# Editing a nanobody against an importin-11-like protein

The surface this nanobody is modelled to cover is mostly helical, with greasy side chains set among polar and charged ones. It belongs to a chordate importin-11-like protein, and the sequence shown may be just one domain. All structures and binding outcomes here come from computation, not experiment.

Target: MDFATASSVVLETLTKATSQDQTILKPAEQQLKQWETQPGFYSILVTIFSNHAISLNVRWLAVLYFKNGVDRYWRRTAPNMMIKESPGLIRRRAVTISEI

Starting nanobody: QVQLQESGGGLVQAGGSLTLSCAVSGLSISTYFMGWFRQAPGKEREFVAAIGGFTGGTYYTDSVKGRFTISRDNAKNTVFLQMNSLKPEDTAVYYCAALTVVSLDNPFSPSLVDYWGQGTQVTVSS

This is the structural model for those sequences.
């Protein structure tokens, strides 16, 4: 399926997720959550929030899903060398590793 | 009870036109992706066209772009497929469908359909 079709489907779902009607909003949010781990979703979000012809509410929501997905999933695909334990001594070593 | 009832199928000559209708009860078409799928003899059911319930955005498989138009009347809770410039390859049983969710890889996969109609036969003679 092509990128243009997938982009249009995501735009529809984001628009539904700006609704004040919970019967529209909730299924749309569930769908968007399922897409957070799908290939291509984040590229589509970029095209949506970069398109000034799209309403500000929808573009803002696209930014939020992009940011939250990067924050949530970059840690899983970025270096696993980040400290997962905390006392201060371990934290000093982790800072050195993460600067690499 | 959700019911999707197709009508408007029939026999038509190549180059002709048909309008399919899908009268829906038990759900509001404004909150679903509504679509048309078709199944030719010996083939799997395939996506034809869909319309987004909220934005009214339309989606078409490549082979029907420019010839078919999906539309809706929310007040009558009815979906339409205008089929123009029909070809023998368009011969199939056409099914109305309702989808709550879609995928990004294959947005309108038959496996994602929540409700199917019974189908209406379209036959295009050469």
């Amino acid at each position: 399926m092509d990128f243009a079709t997938a982009s249009s489907v995501v735009l529809e779902t984001l628009t539904k997720a700006t609704s004040q009607d919970q019967t529209i909003l909730k299924p749309a949010e569930q769908q968007l959550k399922q897409w957070e781990t799908q290939p291509g979703f984040y590229s589509i979000l970029v095209t949506i929030f970069s398109n000034h012809a799209i309403s500000l509410n929808v573009r803002w929501l696209a930014v939020l899903y992009f940011k939250n997905g990067v924050d949530r999933y970059w840690r899983r695909t970025a270096p696993n060398m980040m400290i997962k334990e905390s006392p201060g001594l371990i934290r000093r070593r982790a800072v050195t590793i993460s600067e690499i | 009870q959700v019911q999707l009832q197709e009508s408007g199928g029939g026999l038509v000559q190549a180059g002709g036109s048909l309008t399919l209708s899908c009268a829906v009860s038990g759900l509001s078409i404004s909150t679903y992706f509504m679509g048309w799928f078709r199944q030719a003899p010996g083939k799997e059911r395939e996506f034809v066209a869909a319309i987004g319930g909220f934005t009214g955005g339309t989606y078409y498989t490549d082979s029907v772009k420019g010839r078919f138009t999906i539309s809706r009347d929310n007040a009558k809770n009815t979906v339409f497929l205008q089929m123009n410039s029909l070809k023998p390859e368009d011969t199939a049983v056409y099914y109305c469908a309702a989808l709550t969710v879609v995928s990004l890889d294959n947005p309108f996969s038959p496996s994602l359909v929540d409700y199917w109609g019974q189908g209406t036969q379209v036959t295009v003679s050469s």

Numbering runs sequentially along each chain and follows no antibody scheme. Every edit is to the binder, and each mutant is compared with the reference, the best design so far. The starting nanobody has no reliable placement on the target, so its contacts are unknown.

## The binding loops

The first mutant pairs Y32A in CDR1 with L104F in CDR3, removing one ring and adding another. What the pair produces is weaker predicted binding. The mutant cannot be placed reliably either, so no contacts explain the loss.

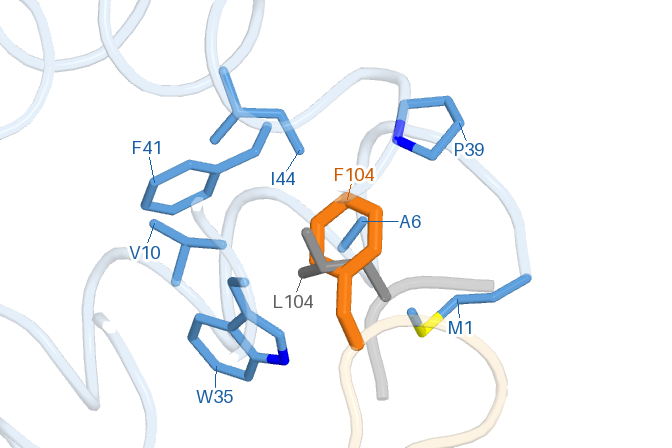
L104F near target Ala6, Trp35 and Phe41, with the old side chain gray, the new one orange and target residues blue. Throughout, dashed lines are the polar contacts of just the one model drawn; the text follows the consensus of the predictions, so the two can differ.

If F33M replaces a CDR1 ring with a flexible chain, binding is likely to be poorer. The position may prefer a rigid aromatic, though there is no dependable pose to check.

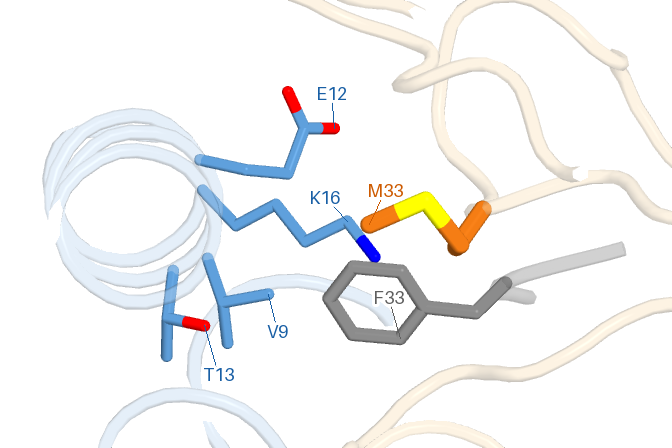
F33M beside target Val9, Glu12 and Lys16.

Next come F54V and Y59L in CDR2, with T100V in CDR3. Against the reference, the prediction is roughly a tie, and the edits are not kept. This mutant does settle into a pose: Val54 lies against target Thr15 and Lys16, its backbone hydrogen-bonding to Glu12. Leu59 meets target Thr5, and Val100 meets target Pro27.

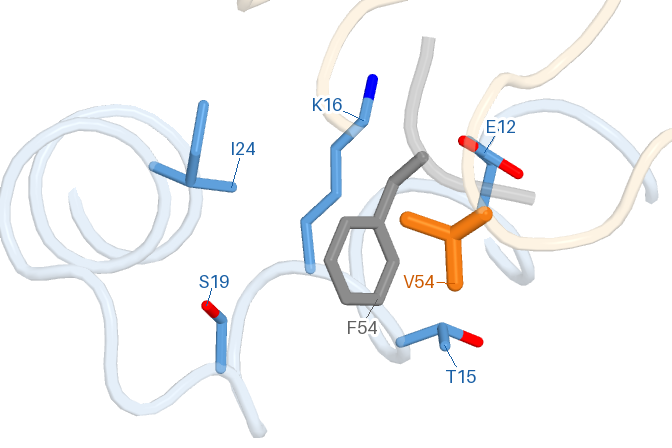
F54V with target Glu12, Thr15 and Lys16.

Here is what L104G, which removes a CDR3 side chain, does to this binder: it lowers predicted affinity. Lost hydrophobic surface or a floppier loop could be responsible, but the placement is too uncertain to tell.

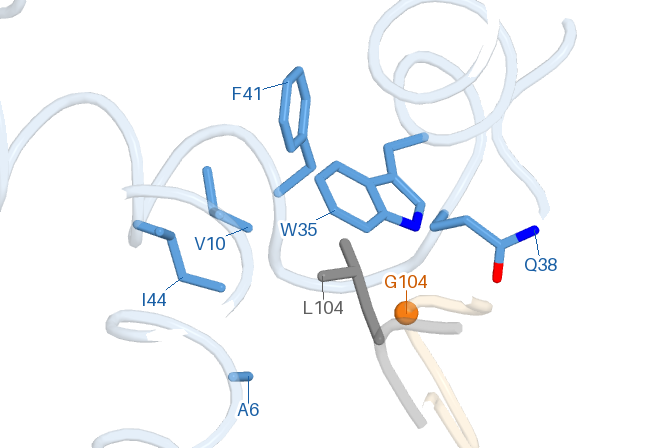
L104G near target Ala6, Trp35 and Phe41.

F33N puts a small polar group in CDR1, while V101L lengthens a CDR3 side chain. As a variant of the reference, this is predicted to be a weaker binder. No clear pose emerges, although the result echoes the earlier loss of Phe33.

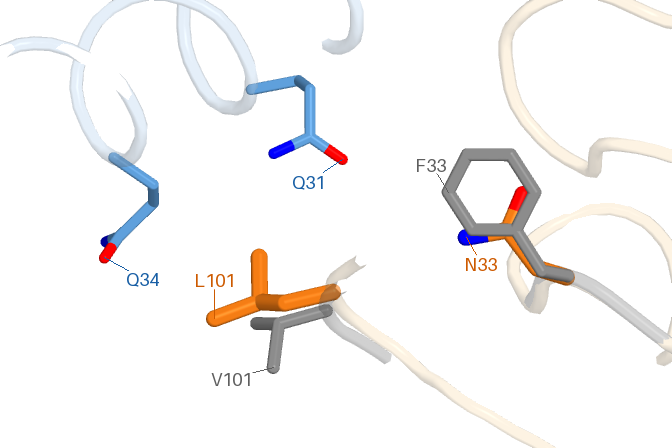
V101L and F33N, with the old binder laid onto the new pose and target Gln31 and Gln34 drawn.

Once S103I and F108Y add a greasy branch and a hydroxyl to CDR3, the nanobody is expected to bind more loosely. There are no trustworthy contacts to say why.

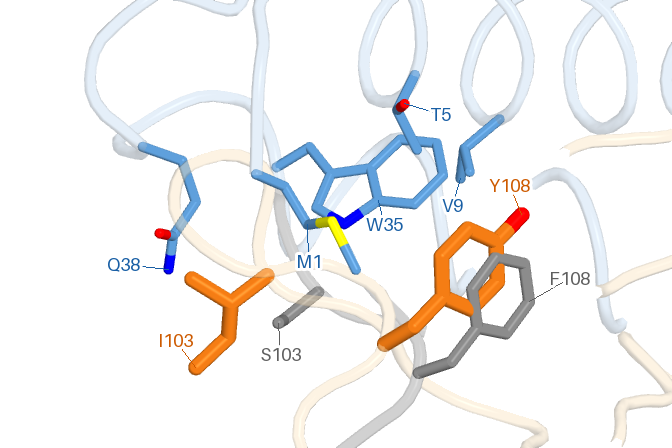
F108Y and S103I with target Met1, Thr5, Val9 and Trp35.

T55V removes a CDR2 hydroxyl, and V102F enlarges a CDR3 side chain. What they produce in the model is weaker binding. The pose remains unresolved, and neither edit can be singled out.

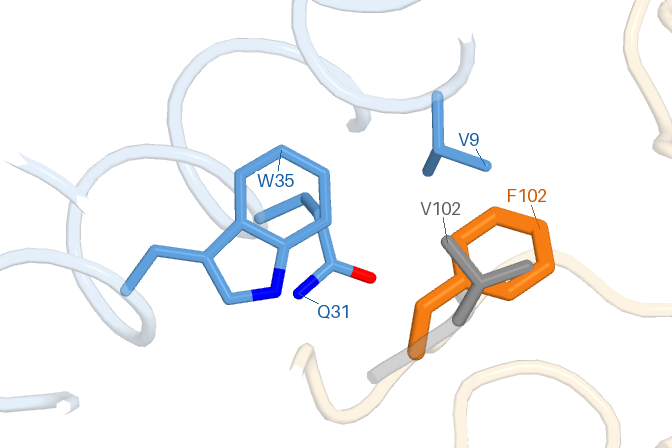
V102F beside target Val9, Gln31 and Trp35.

Still working from the starting sequence, G52Y in CDR2 joins V101Y and D105F in CDR3. If these three rings are added, binding is likely to be far better, and this mutant becomes the reference.

The pose is now well defined. Tyr52 hydrogen-bonds to target Ser8 and rests against Ser8, Val9 and Glu12. Tyr101 lies across target Pro27, Gln30 and Gln31, with a hydrogen bond to Gln30, while Phe105 only grazes target Met1, Gln38 and Pro39. Tyrosine offers both a flat face and a polar tip, which plausibly suits this mixed surface, but the gain belongs to the three edits together.

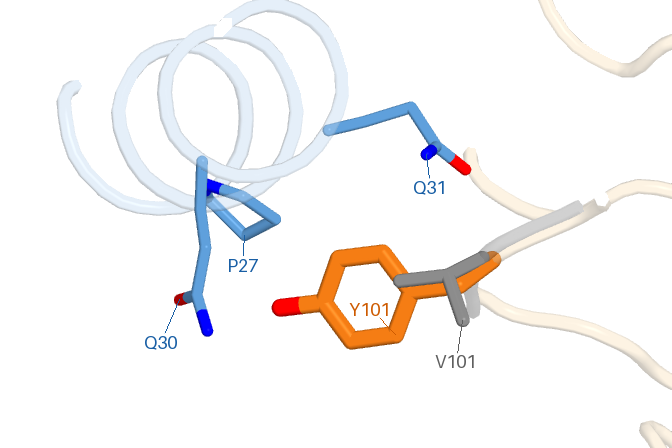
V101Y with target Pro27, Gln30 and Gln31.

## Around target Glu12 and Gln31

The next mutant combines G53S, F54S and Y101W. In the reference, the backbones of Gly53 and Phe54 hydrogen-bond to target Glu12, the Phe54 ring covers target Thr15, Lys16 and Ile24, and Tyr101 bonds to target Gln30. Mutant versus reference, the predicted advantage goes to the reference by a wide margin. The defined pose disappears. The serines may disturb the CDR2 turn and its packing, and tryptophan may fit poorly where tyrosine sits.

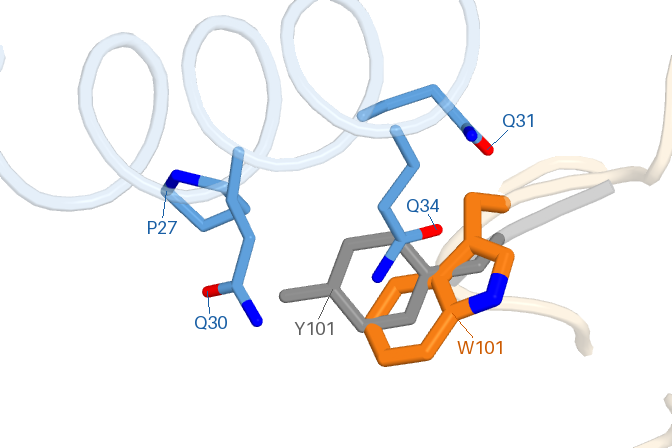
Y101W laid onto the earlier design's pose, near target Pro27, Gln30 and Gln31.

F33N and Y52G remove two rings that both touch target Val9 and Glu12, along with Tyr52's bond to target Ser8. Here is what that does: it sharply lowers computed affinity. The binder again has no settled placement, perhaps because too little remains to cover this stretch of helix.

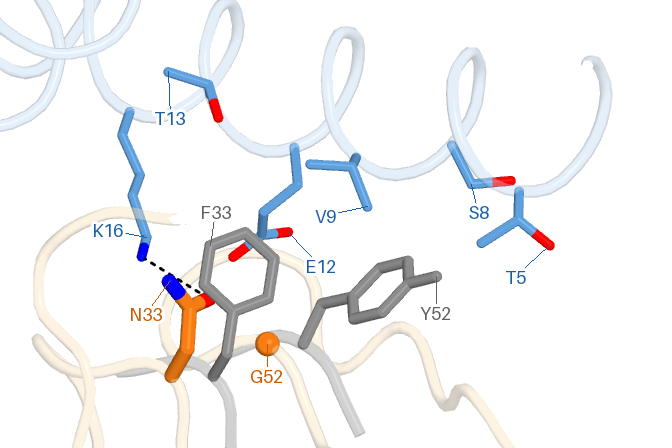
Y52G and F33N with target Ser8, Val9 and Glu12.

Y101R and V102A alter neighbours in CDR3. Tyr101 covers target Pro27, Gln30 and Gln31, while Val102 nestles against target Val9 and Trp35 and makes backbone hydrogen bonds to Gln31 and Trp35. As a variant of the reference, the pair is a weaker binder in the model. Arg101 merely brushes target Gln31, and Ala102 keeps only the backbone bond to that residue. Lost packing at both positions is a likely cause.

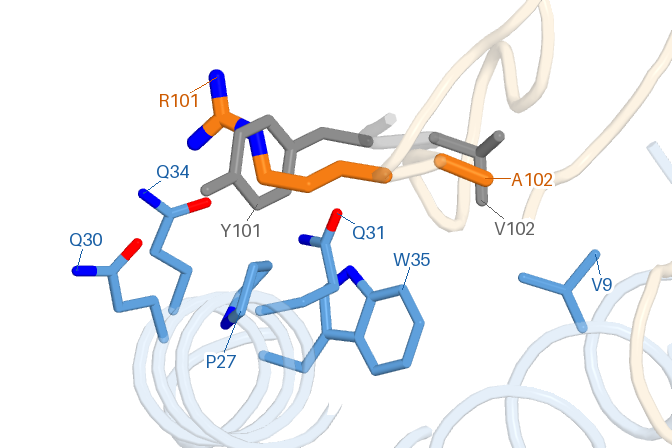
V102A and Y101R with target Val9, Pro27, Gln31 and Trp35.

Y52A trims to a methyl group the side chain that contacts target Ser8, Val9 and Glu12. Once it is made, the nanobody is predicted to bind far more tightly, and this becomes the reference.

Ala52 touches only target Glu12, but binder Tyr59 now hydrogen-bonds to target Ser8 and presses against Ser8 and Val9. The large ring at 52 may have occupied space that Tyr59 uses better. A residue that arrives in a successful group of edits is therefore still worth testing alone.

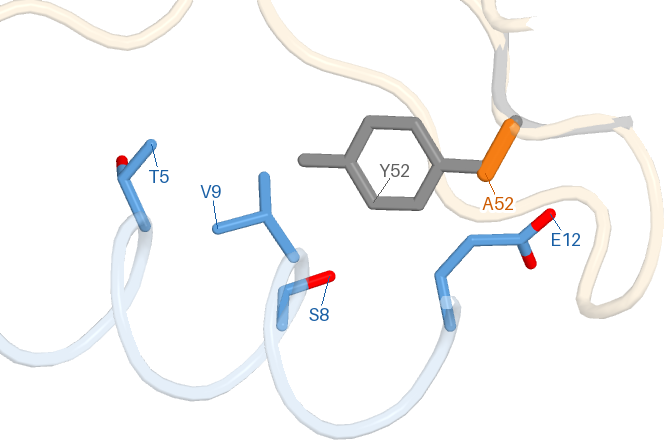
Y52A beside target Thr5, Ser8, Val9 and Glu12.

## The hydrophobic contacts

F33H, F54R and L104E put polar or charged groups in all three loops. Phe33 sits on target Val9 and Glu12; Phe54 on target Thr15, Lys16, Ser19 and Ile24; and Leu104 on target Ala6, Trp35 and Phe41. What these edits produce is much weaker predicted binding. No reliable pose survives. Burying glutamate among aromatic rings is probably costly, as is bringing arginine near target Lys16, though these effects cannot be separated.

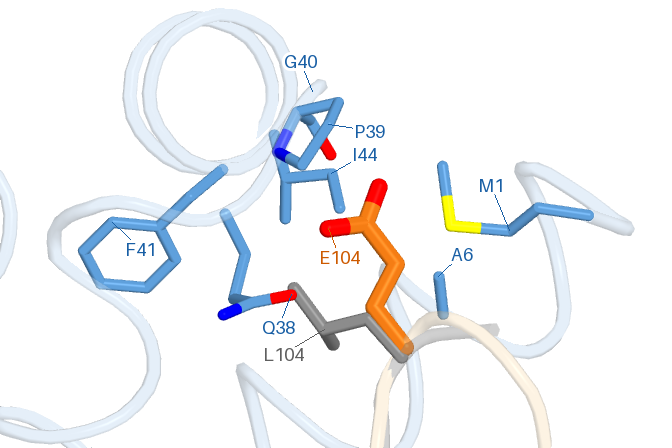
L104E laid onto the earlier design's pose, near target Ala6, Gln38 and Phe41.

A52I, F54L and T100I introduce branched hydrocarbon chains. Ala52 contacts target Glu12, Phe54 covers the patch around target Thr15 and Lys16, and Thr100 just reaches target Pro27. If all three edits are made, binding is likely to be far poorer. The placement becomes uncertain. Shape seems to matter as well as greasiness, and isoleucine may bring back crowding at 52.

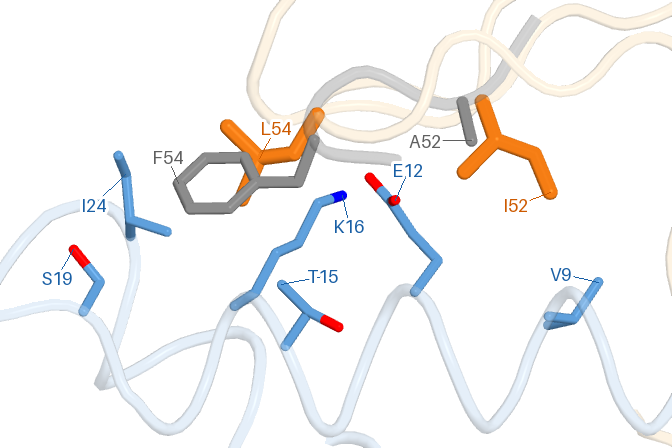
F54L and A52I with target Glu12, Thr15, Lys16 and Ile24.

## Around target Ser8 and Gln38

G57S changes a CDR2 glycine with no lasting target contact, and F105Y adds a hydroxyl to a ring now resting on target Pro39. Against the reference, the predicted advantage goes to the mutant, and both edits are carried forward. Ser57 hydrogen-bonds to target Ser8, whereas Tyr105 only skims target Met1. The new bond is the more obvious explanation, but neither edit is tested alone.

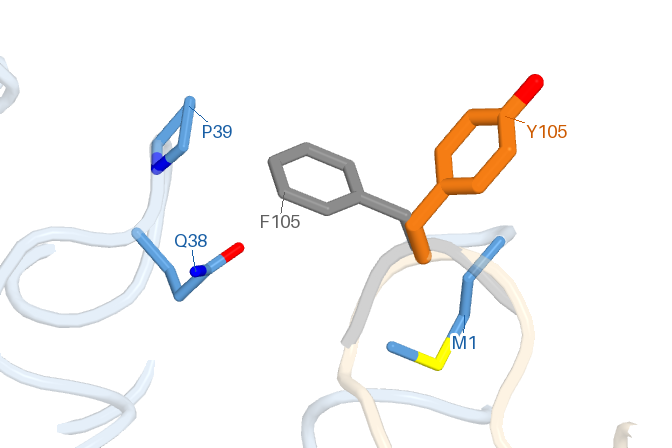
F105Y near target Met1, Gln38 and Pro39.

Y59L replaces the tyrosine that lies along target Thr5, Ser8 and Val9 and hydrogen-bonds to Ser8. Here is what it does to the binder: it greatly lowers modelled affinity. Leu59 still touches target Thr5 and Ser8 but loses Val9 and the hydrogen bond, and binder Ser57 loses its bond too. Tyr105 gains contact with target Gln38 and a bond to the Gly40 backbone, apparently without compensating.

Tyr59 probably steadies the arrangement around target Ser8. The earlier tie involving Y59L came with other edits, and against a design with no defined interface to lose.

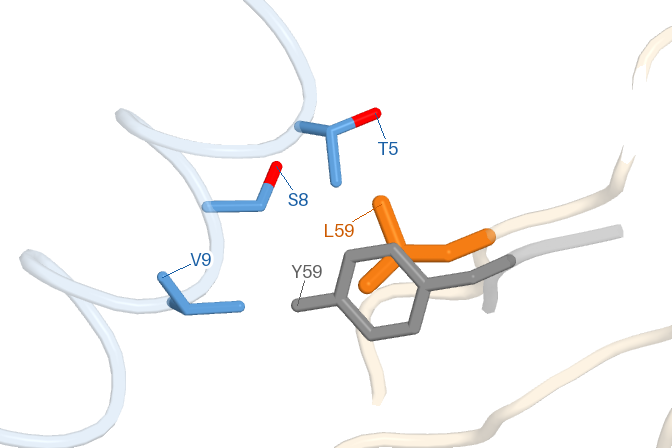
Y59L beside target Thr5, Ser8 and Val9.

Y59F strips the hydroxyl from that same tyrosine, while L104E puts a charge where leucine meets target Ala6, Trp35, Gln38 and Phe41. Once both are in place, the nanobody is expected to bind far more loosely. It has no dependable pose. A lost bond to target Ser8, a buried charge, or both could account for this.

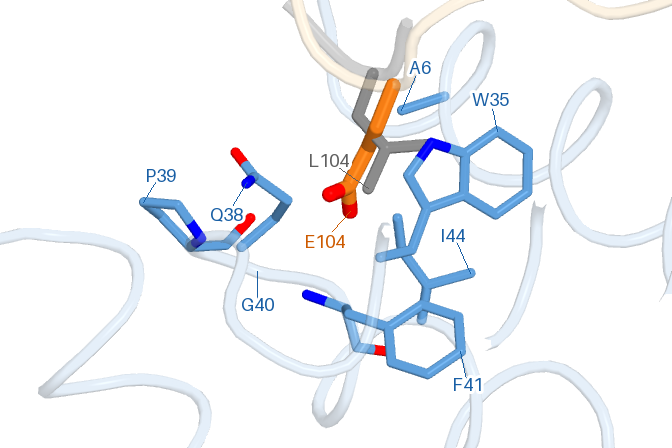
L104E among target Ala6, Trp35, Gln38 and Phe41.

## The whole interface

The best design overall is the reference that gained G57S and F105Y. It differs from the start by G52A, G57S, V101Y and D105Y, has a confidently modelled interface, and is predicted to bind far better.

Final nanobody: QVQLQESGGGLVQAGGSLTLSCAVSGLSISTYFMGWFRQAPGKEREFVAAIAGFTGSTYYTDSVKGRFTISRDNAKNTVFLQMNSLKPEDTAVYYCAALTYVSLYNPFSPSLVDYWGQGTQVTVSS

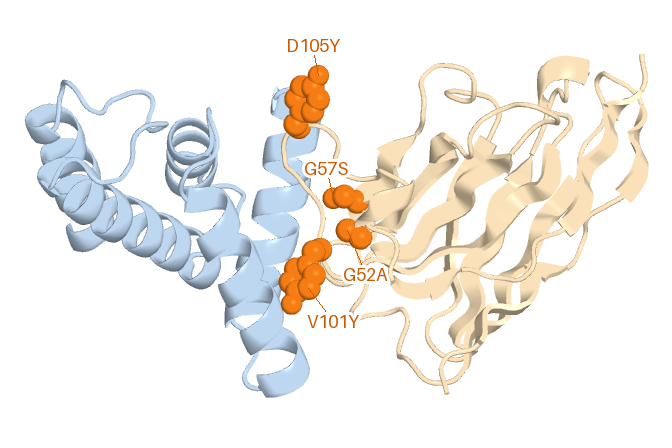
The final complex, with the target pale blue, the binder pale orange and side chains that differ from the start as orange spheres.

Along the target helix bearing Ser8 and Glu12, the predictions favor a small alanine at binder position 52 and a tyrosine at 59, the two choices best supported by single edits. Ser57 adds a second hydrogen bond to target Ser8. The backbone of binder residues 53 to 55 holds target Glu12, flanked by the rings of Phe33 and Phe54.

In CDR3, they favor tyrosine at 101 against target Pro27 and Gln30, a compact valine at 102 against target Val9 and Trp35, and leucine at 104 beside target Trp35 and Phe41. Position 105 makes little contact.

The predictions argue against bulk at 52, leucine at 59 in this interface, and losing the ring at 33 or the side chain at 104. With less certainty, since those edits come in groups, they also argue against polar replacements at 54 and charge at 101 or 104.